Engineer: The target is a cytochrome b5 heme-binding domain-containing protein from Smittium. Its site mixes hydrophobic side chains with arginines and polar loops, so a binder must cover greasy surface without stranding charges. We start from a nanobody.

Target: MPVASNKESGNRRLPRFARLKPGHSHLDWIKLTTSNVDLRGVDSIRPYSLEEVSKHNKRSDCWMIINNRIYNVTPYLPFHPGGKGELMRAAGKDGTQLFMEYHSWVNPHSMLKACLVGFLS

Starting binder: QVQLQESGGGLVQAGGSLRLSCAASGSISGVNSMTWYRQAPGKQREWVATMFRDGDTLYASSVEGRFTLSRDNAKNTVYLQMNSLKPEDTAVYYCNLGLSFQQYWGQGTQVTVSS

The two are predicted to dock like this:
Amino acid sequence: MPVASNKESGNRRLPRFARLKPGHSHLDWIKLTTSNVDLRGVDSIRPYSLEEVSKHNKRSDCWMIINNRIYNVTPYLPFHPGGKGELMRAAGKDGTQLFMEYHSWVNPHSMLKACLVGFLS
Amino acid sequence: QVQLQESGGGLVQAGGSLRLSCAASGSISGVNSMTWYRQAPGKQREWVATMFRDGDTLYASSVEGRFTLSRDNAKNTVYLQMNSLKPEDTAVYYCNLGLSFQQYWGQGTQVTVSS
Repeated sequence: MPVASNKESGNRRLPRFARLKPGHSHLDWIKLTTSNVDLRGVDSIRPYSLEEVSKHNKRSDCWMIINNRIYNVTPYLPFHPGGKGELMRAAGKDGTQLFMEYHSWVNPHSMLKACLVGFLS
Repeated sequence: QVQLQESGGGLVQAGGSLRLSCAASGSISGVNSMTWYRQAPGKQREWVATMFRDGDTLYASSVEGRFTLSRDNAKNTVYLQMNSLKPEDTAVYYCNLGLSFQQYWGQGTQVTVSS
């Protein structure tokens, strides 16, 4: 049963931004990705099977396939404008559509390049 | 369907160079990536390098800095420039086209690097 709230049907809504903790703005993400901190968590980039990617499906270990590339989005979760829970809907899966719904005007690879772990093979 | 033809393999001395070609024919409109793999006798197939549709490239750590991908869109051909070759690079090199639900493989081209 949906909660009987004051929300009205029929209104189109833009994706809702989560309230992010201080230090987790988009600018802070850019600073982090350019700081030479290891955001990948793997020794080298390589191909992965869908089965391998699917094991990385927890908030503490979250990978995502976007346009055939695989990213360790674990460090990105606190920075996601839709909140951690929304991005986790595609944890360990192909999240291309979900990601583009929140970032329709952004090249995903340029945003997540520092987290690249490989590609789907 | 899509057909792949590798070429450019051969015998070369250590420190030398070769350029491999992977020419694709047929419809390639759904191709996401073009990948080189290699397999030495008695070993598992090993990923070498991948070029994505947008032109971006990835390399295995064992070849990064020595191998370079490029492409000629008019010929639907991806090239693998292999420099500073080592005996460890000796293998049959295979081209692979990756689509959403299918992969296509070439027949392979032999690269032999002598000491």

Analyst: All structures and outcomes here are model predictions, not measurements. Binder W47, T50, F52 and L58 surround target F119. Binder D54 and D56 form salt bridges with target R69, and binder Y37 hydrogen-bonds to target S121.

Engineer: Each trial mutates the parent, the best binder so far. First comes D to E at position 54, in CDR2, paired with target R69.

Analyst: This is predicted to boost binding and becomes the parent. The salt bridge persists, while binder D56 loses a hydrogen bond to target H109. The longer acid may reach the arginine more comfortably.

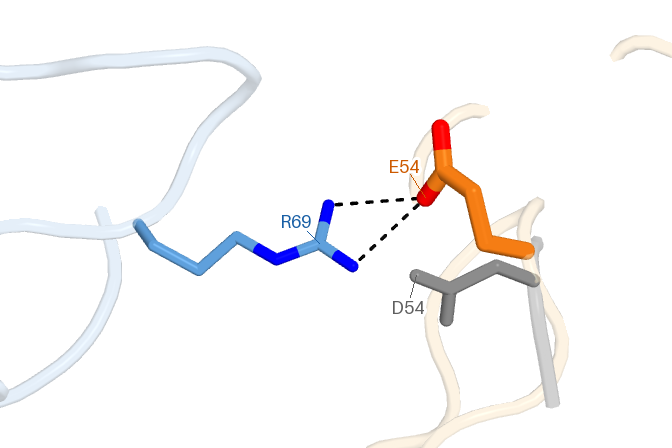
D to E at position 54 beside target R69, with the old side chain gray, the new orange and the target blue. Here and below, any dashes link polar atoms that lie close in one sampled model; the discussion ignores those that don't recur across predictions.

Engineer: What about Q to H at position 103, in CDR3, which grazes target S121?

Analyst: It is predicted to diminish binding sharply, leaving no reliable placement. So light a contact doesn't explain the loss.

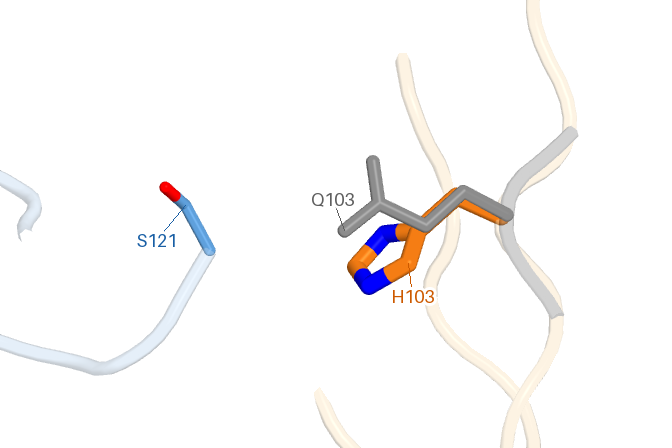
Q to H at position 103, overlaid on the parent's pose, with target S121.

Engineer: And L to I at position 58, which rests against target I45 and L116?

Analyst: The swap is predicted to diminish binding. The binder shifts, and isoleucine meets target F119 instead. Branching nearer the backbone probably fits this patch less well.

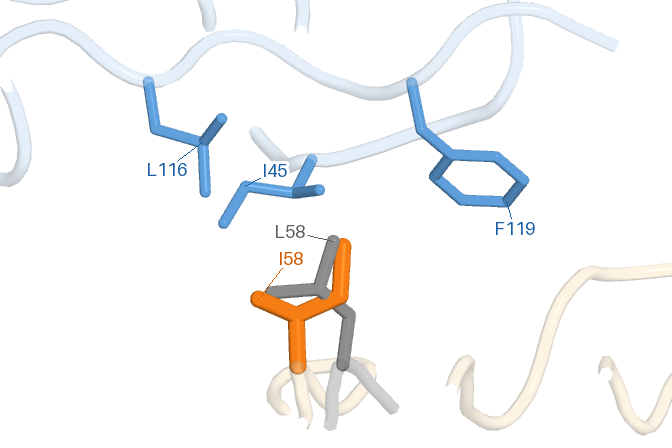
L to I at position 58, with target I45, L116 and F119.

Engineer: Next are F to W at position 52, E to D at 54 and D to Y at 56. The phenylalanine contacts target R69 and F119, and both acids pair with that arginine.

Analyst: Together they are predicted to diminish binding. The binder docks differently, with tryptophan against target M100 and V106 through P108, and tyrosine hydrogen-bonding to target N67 and H109. These contacts apparently don't repay the lost salt bridges.

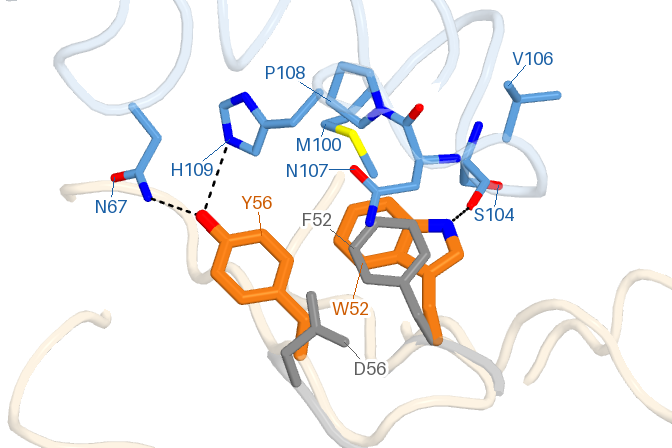
F to W at position 52 and D to Y at 56 in the new pose, with target N67, M100, V106 and H109.

Engineer: Take N to T at position 32, F to V at 52 and D to S at 56. The asparagine brushes target N68; the others contact target R69.

Analyst: A steep drop: the set is predicted to diminish binding, and no dependable pose emerges. Losing ring and charge together may be responsible.

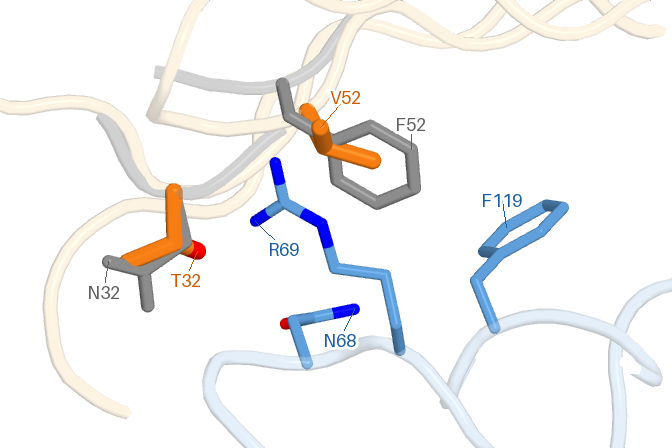
F to V at position 52 and N to T at 32, overlaid on the parent's pose, with target N68, R69 and F119.

Engineer: How about T to G at position 50, E to I at 54 and L to V at 58? They touch target F119, R69, and I45 with L116, respectively.

Analyst: They are predicted to diminish binding greatly. The binder has no settled position, plausibly because two packing side chains shrink as a salt bridge disappears.

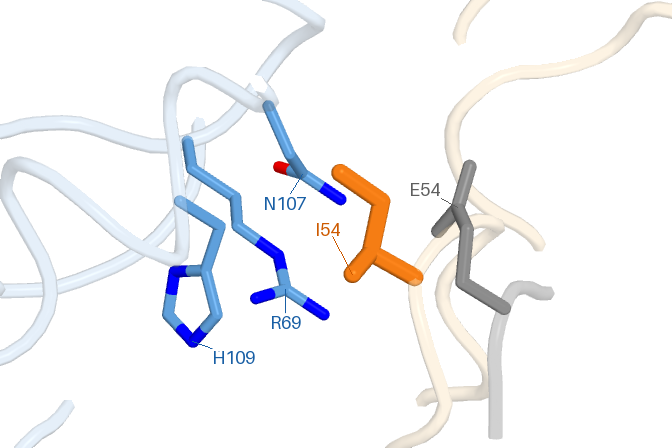
E to I at position 54, with target R69, N107 and H109.

Engineer: Consider E to S at position 54 and D to S at 56, both partners of target R69, plus Q to H at 103, near target S121.

Analyst: This trial is predicted to diminish binding severely, with docking unresolved. Serines cannot balance the arginine's charge, but the histidine was damaging alone, so the acids' share is unclear.

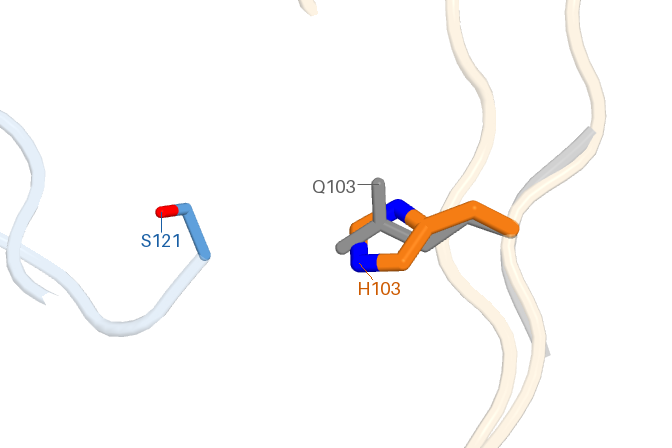
Q to H at position 103, overlaid on the parent's pose, beside target S121.

Engineer: What does F to M at position 52 do, where the ring lies against target R69 and F119?

Analyst: It is predicted to diminish binding substantially, and no convincing complex forms. In this parent, flexible methionine probably cannot replace the flat ring's support.

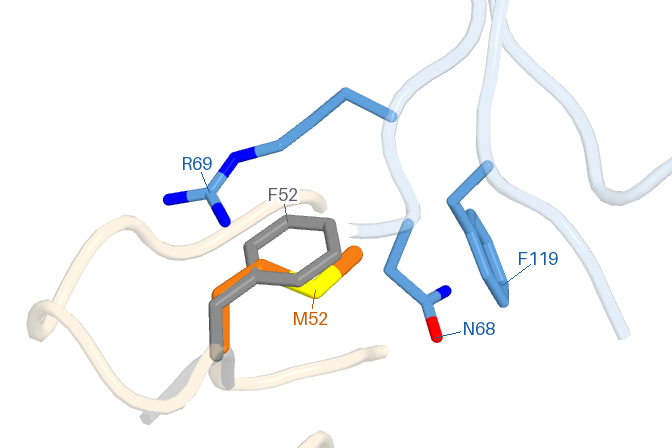
F to M at position 52, overlaid on the parent's pose, with target N68, R69 and F119.

Engineer: Then F to I at position 52, E to M at 54 and D to P at 56, all contacting target R69?

Analyst: The trio is predicted to diminish binding heavily. Placement becomes uncertain, perhaps because both charges vanish and proline constrains the loop.

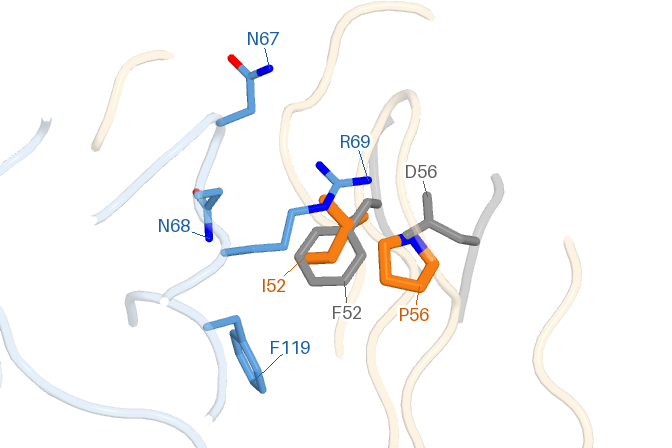
F to I at position 52 and D to P at 56, overlaid on the parent's pose, with target N67, N68, R69 and F119.

Engineer: And T to I at position 50, which leans on target F119?

Analyst: Isoleucine is predicted to boost binding, and joins E54 in the parent. It keeps that contact, while binder W47 gains a hydrogen bond to the backbone of target I45. A fully nonpolar side chain likely suits the aromatic ring better.

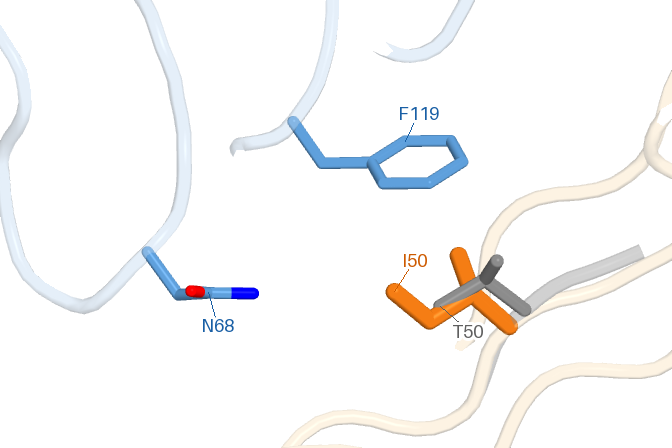
T to I at position 50, with target N68 and F119.

Engineer: What of E to W at position 54, salt-bridged to target R69?

Analyst: That mutation is predicted to diminish binding drastically, with no trustworthy pose. Lost charge, added bulk or both could be responsible.

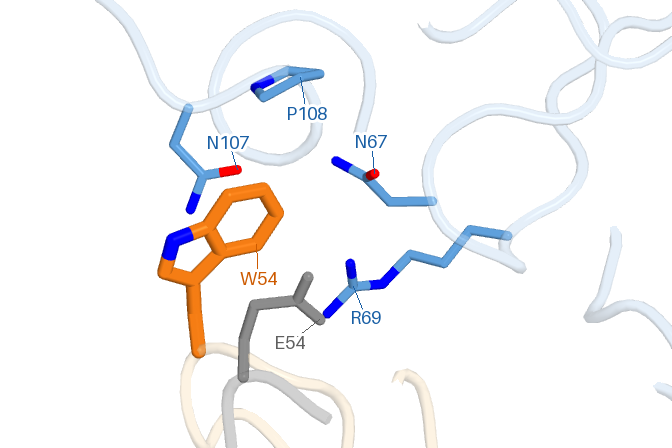
E to W at position 54, with target N67, R69, N107 and P108.

Engineer: And L to R at position 58, currently against target L116?

Analyst: Arginine is predicted to diminish binding strongly. The binder finds no clear seat, probably because a long, charged side chain suits this hydrophobic patch poorly.

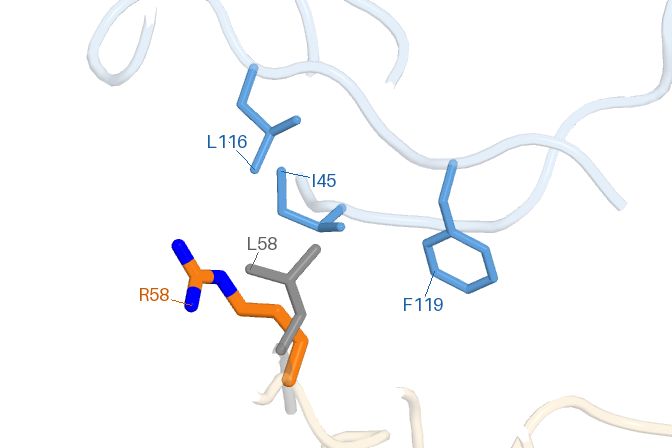
L to R at position 58, with target I45, L116 and F119.

Engineer: Next are N to E at position 32, F to V at 52 and G to R at 98. Only the phenylalanine has steady contacts, with target N68, R69 and F119.

Analyst: The combination is predicted to boost binding, and all three enter the parent. In a shifted pose, binder R98 hydrogen-bonds to target N68 and the backbone of target L120 and S121. Valine contacts target N68 and F119, while glutamate only skims that asparagine. Binder S33 also bonds to the target backbone and binder I50 extends its packing, though binder W47 loses target I45 and F119. The arginine's reach may compensate for the missing ring, but no trial isolates it.

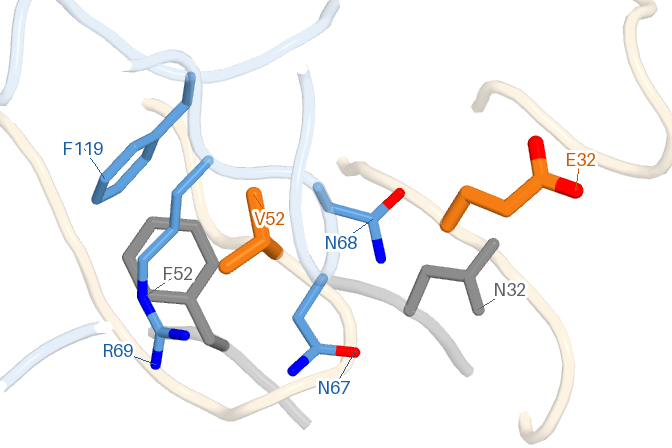
F to V at position 52 and N to E at 32, with target N67, N68, R69 and F119.

Engineer: What about G to S at position 30, in CDR1, without a stable target contact?

Analyst: Predicted binding is essentially unchanged, so the parent stays. Serine doesn't engage the target either.

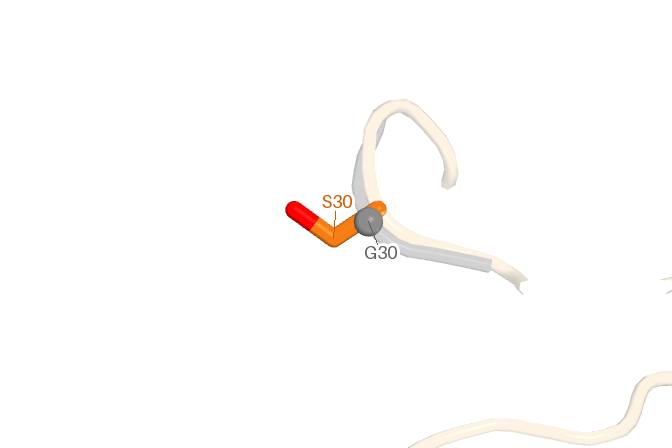
G to S at position 30, with no target residue nearby.

Engineer: Take D to G at position 56, T to A at 57 and L to F at 58. All touch target F119, threonine only faintly; aspartate also pairs with target R69, and leucine meets target I45 and R46.

Analyst: These are predicted to diminish binding sharply, leaving the arrangement undefined. A lost salt bridge and crowding by the ring are both plausible causes.

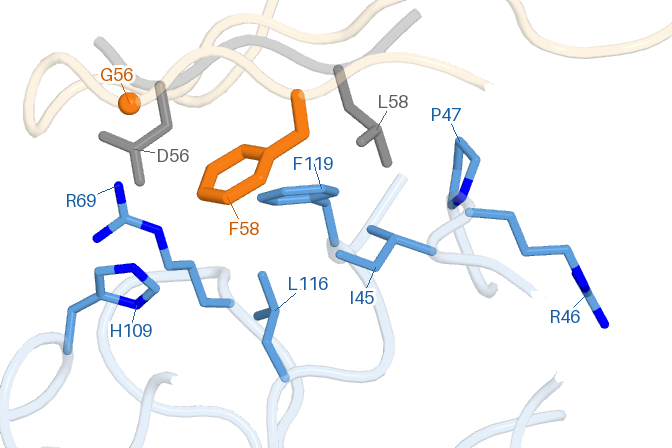
L to F at position 58 and D to G at 56, with target I45, R46, R69 and F119.

Engineer: And E to Y at position 32, L to F at 58 and Q to A at 103? Glutamate grazes target N68, leucine covers the same patch, and glutamine now hydrogen-bonds to the backbone of target S121.

Analyst: By a wide margin, they are predicted to diminish binding. The pose shifts: tyrosine meets target N67 and N68, phenylalanine meets target I45 and L116, and alanine loses contact. Binder S33 also loses its backbone bond, suggesting a loosened hold on the target chain's end.

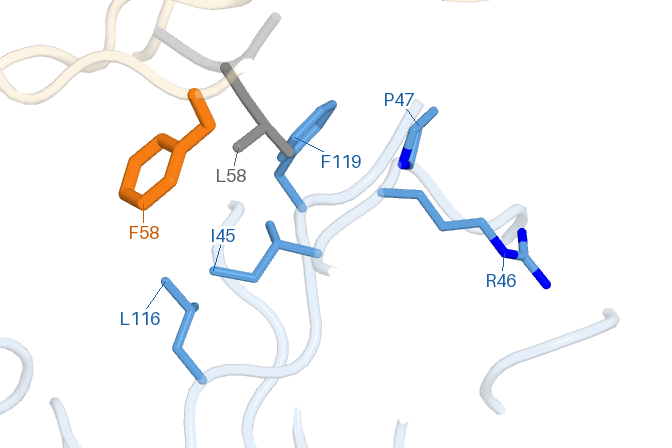
L to F at position 58, with target I45, R46, P47, L116 and F119.

Engineer: How about F to S at position 101, in CDR3, which has no lasting target contact?

Analyst: Binding is predicted to hold level, and the parent is kept. Serine stays unengaged. Binder R98 loses its hydrogen bonds to target N68 and L120, so those may be dispensable.

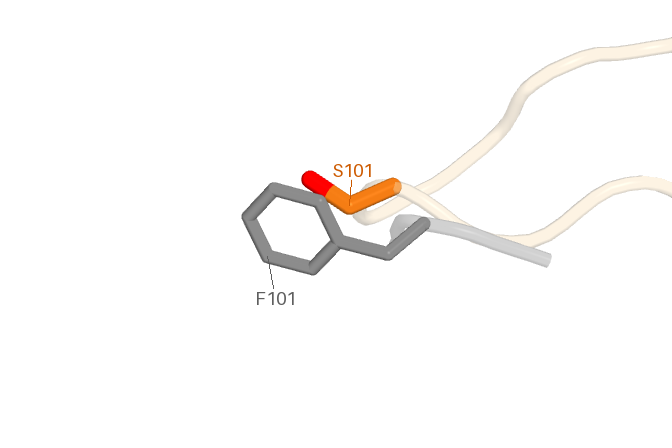
F to S at position 101, with no target residue nearby.

Engineer: And M to V at position 34, also without a steady contact?

Analyst: No real change in binding is expected, and the parent stands. Valine likewise stays off the interface.

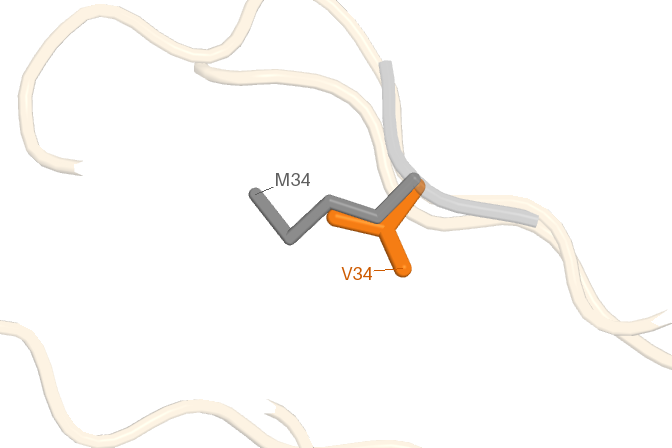
M to V at position 34, with no target residue nearby.

Engineer: What about E to R at position 32, lightly touching target N68?

Analyst: Predicted binding stays about the same, so the parent is retained. Arginine hydrogen-bonds to target N68 and forms a salt bridge with target D94, while binder R98 loses its bonds to target N68 and L120. The new contacts bring no evident net gain.

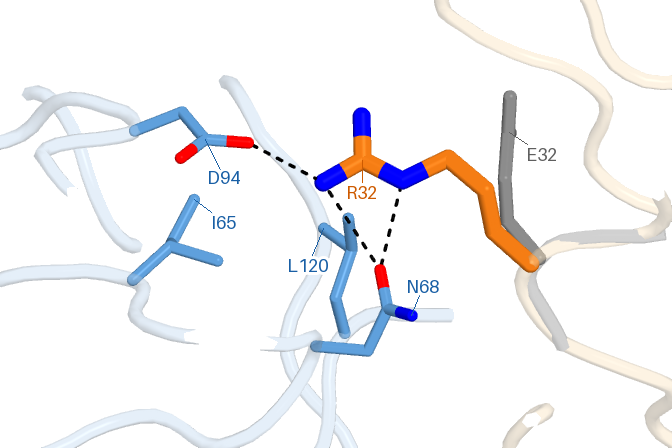
E to R at position 32, with target I65, N68, D94 and L120.

Engineer: Which design is best overall?

Analyst: The one carrying E32, I50, V52, E54 and R98, a set predicted to boost binding greatly over the start.

Final binder: QVQLQESGGGLVQAGGSLRLSCAASGSISGVESMTWYRQAPGKQREWVAIMVREGDTLYASSVEGRFTLSRDNAKNTVYLQMNSLKPEDTAVYYCNLRLSFQQYWGQGTQVTVSS

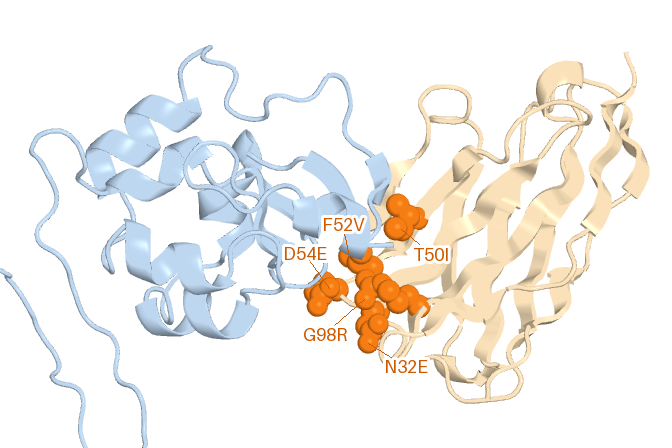
The final complex, with the target pale blue, the binder pale orange and mutated side chains as orange spheres.

Engineer: So what does this target want?

Analyst: The predictions favor hydrophobic cover over target I45, P47 and F119, supplied by binder W47, I50, V52 and L58, with valine at 52 succeeding only alongside E32 and R98. They favor acids at binder 54 and 56: in the final pose, glutamate hydrogen-bonds to target N68 and aspartate pairs with target R69. Binder S33, R98 and Q103 provide hydrogen bonds to the backbone of target L120 and S121.

Binder positions 30, 32, 34 and 101 tolerate the single mutations tried. The predictions disfavor tryptophan at 54, histidine at 103 and every replacement tried for leucine at 58. Removing the acid at 56 also looks risky, though it never changes alone.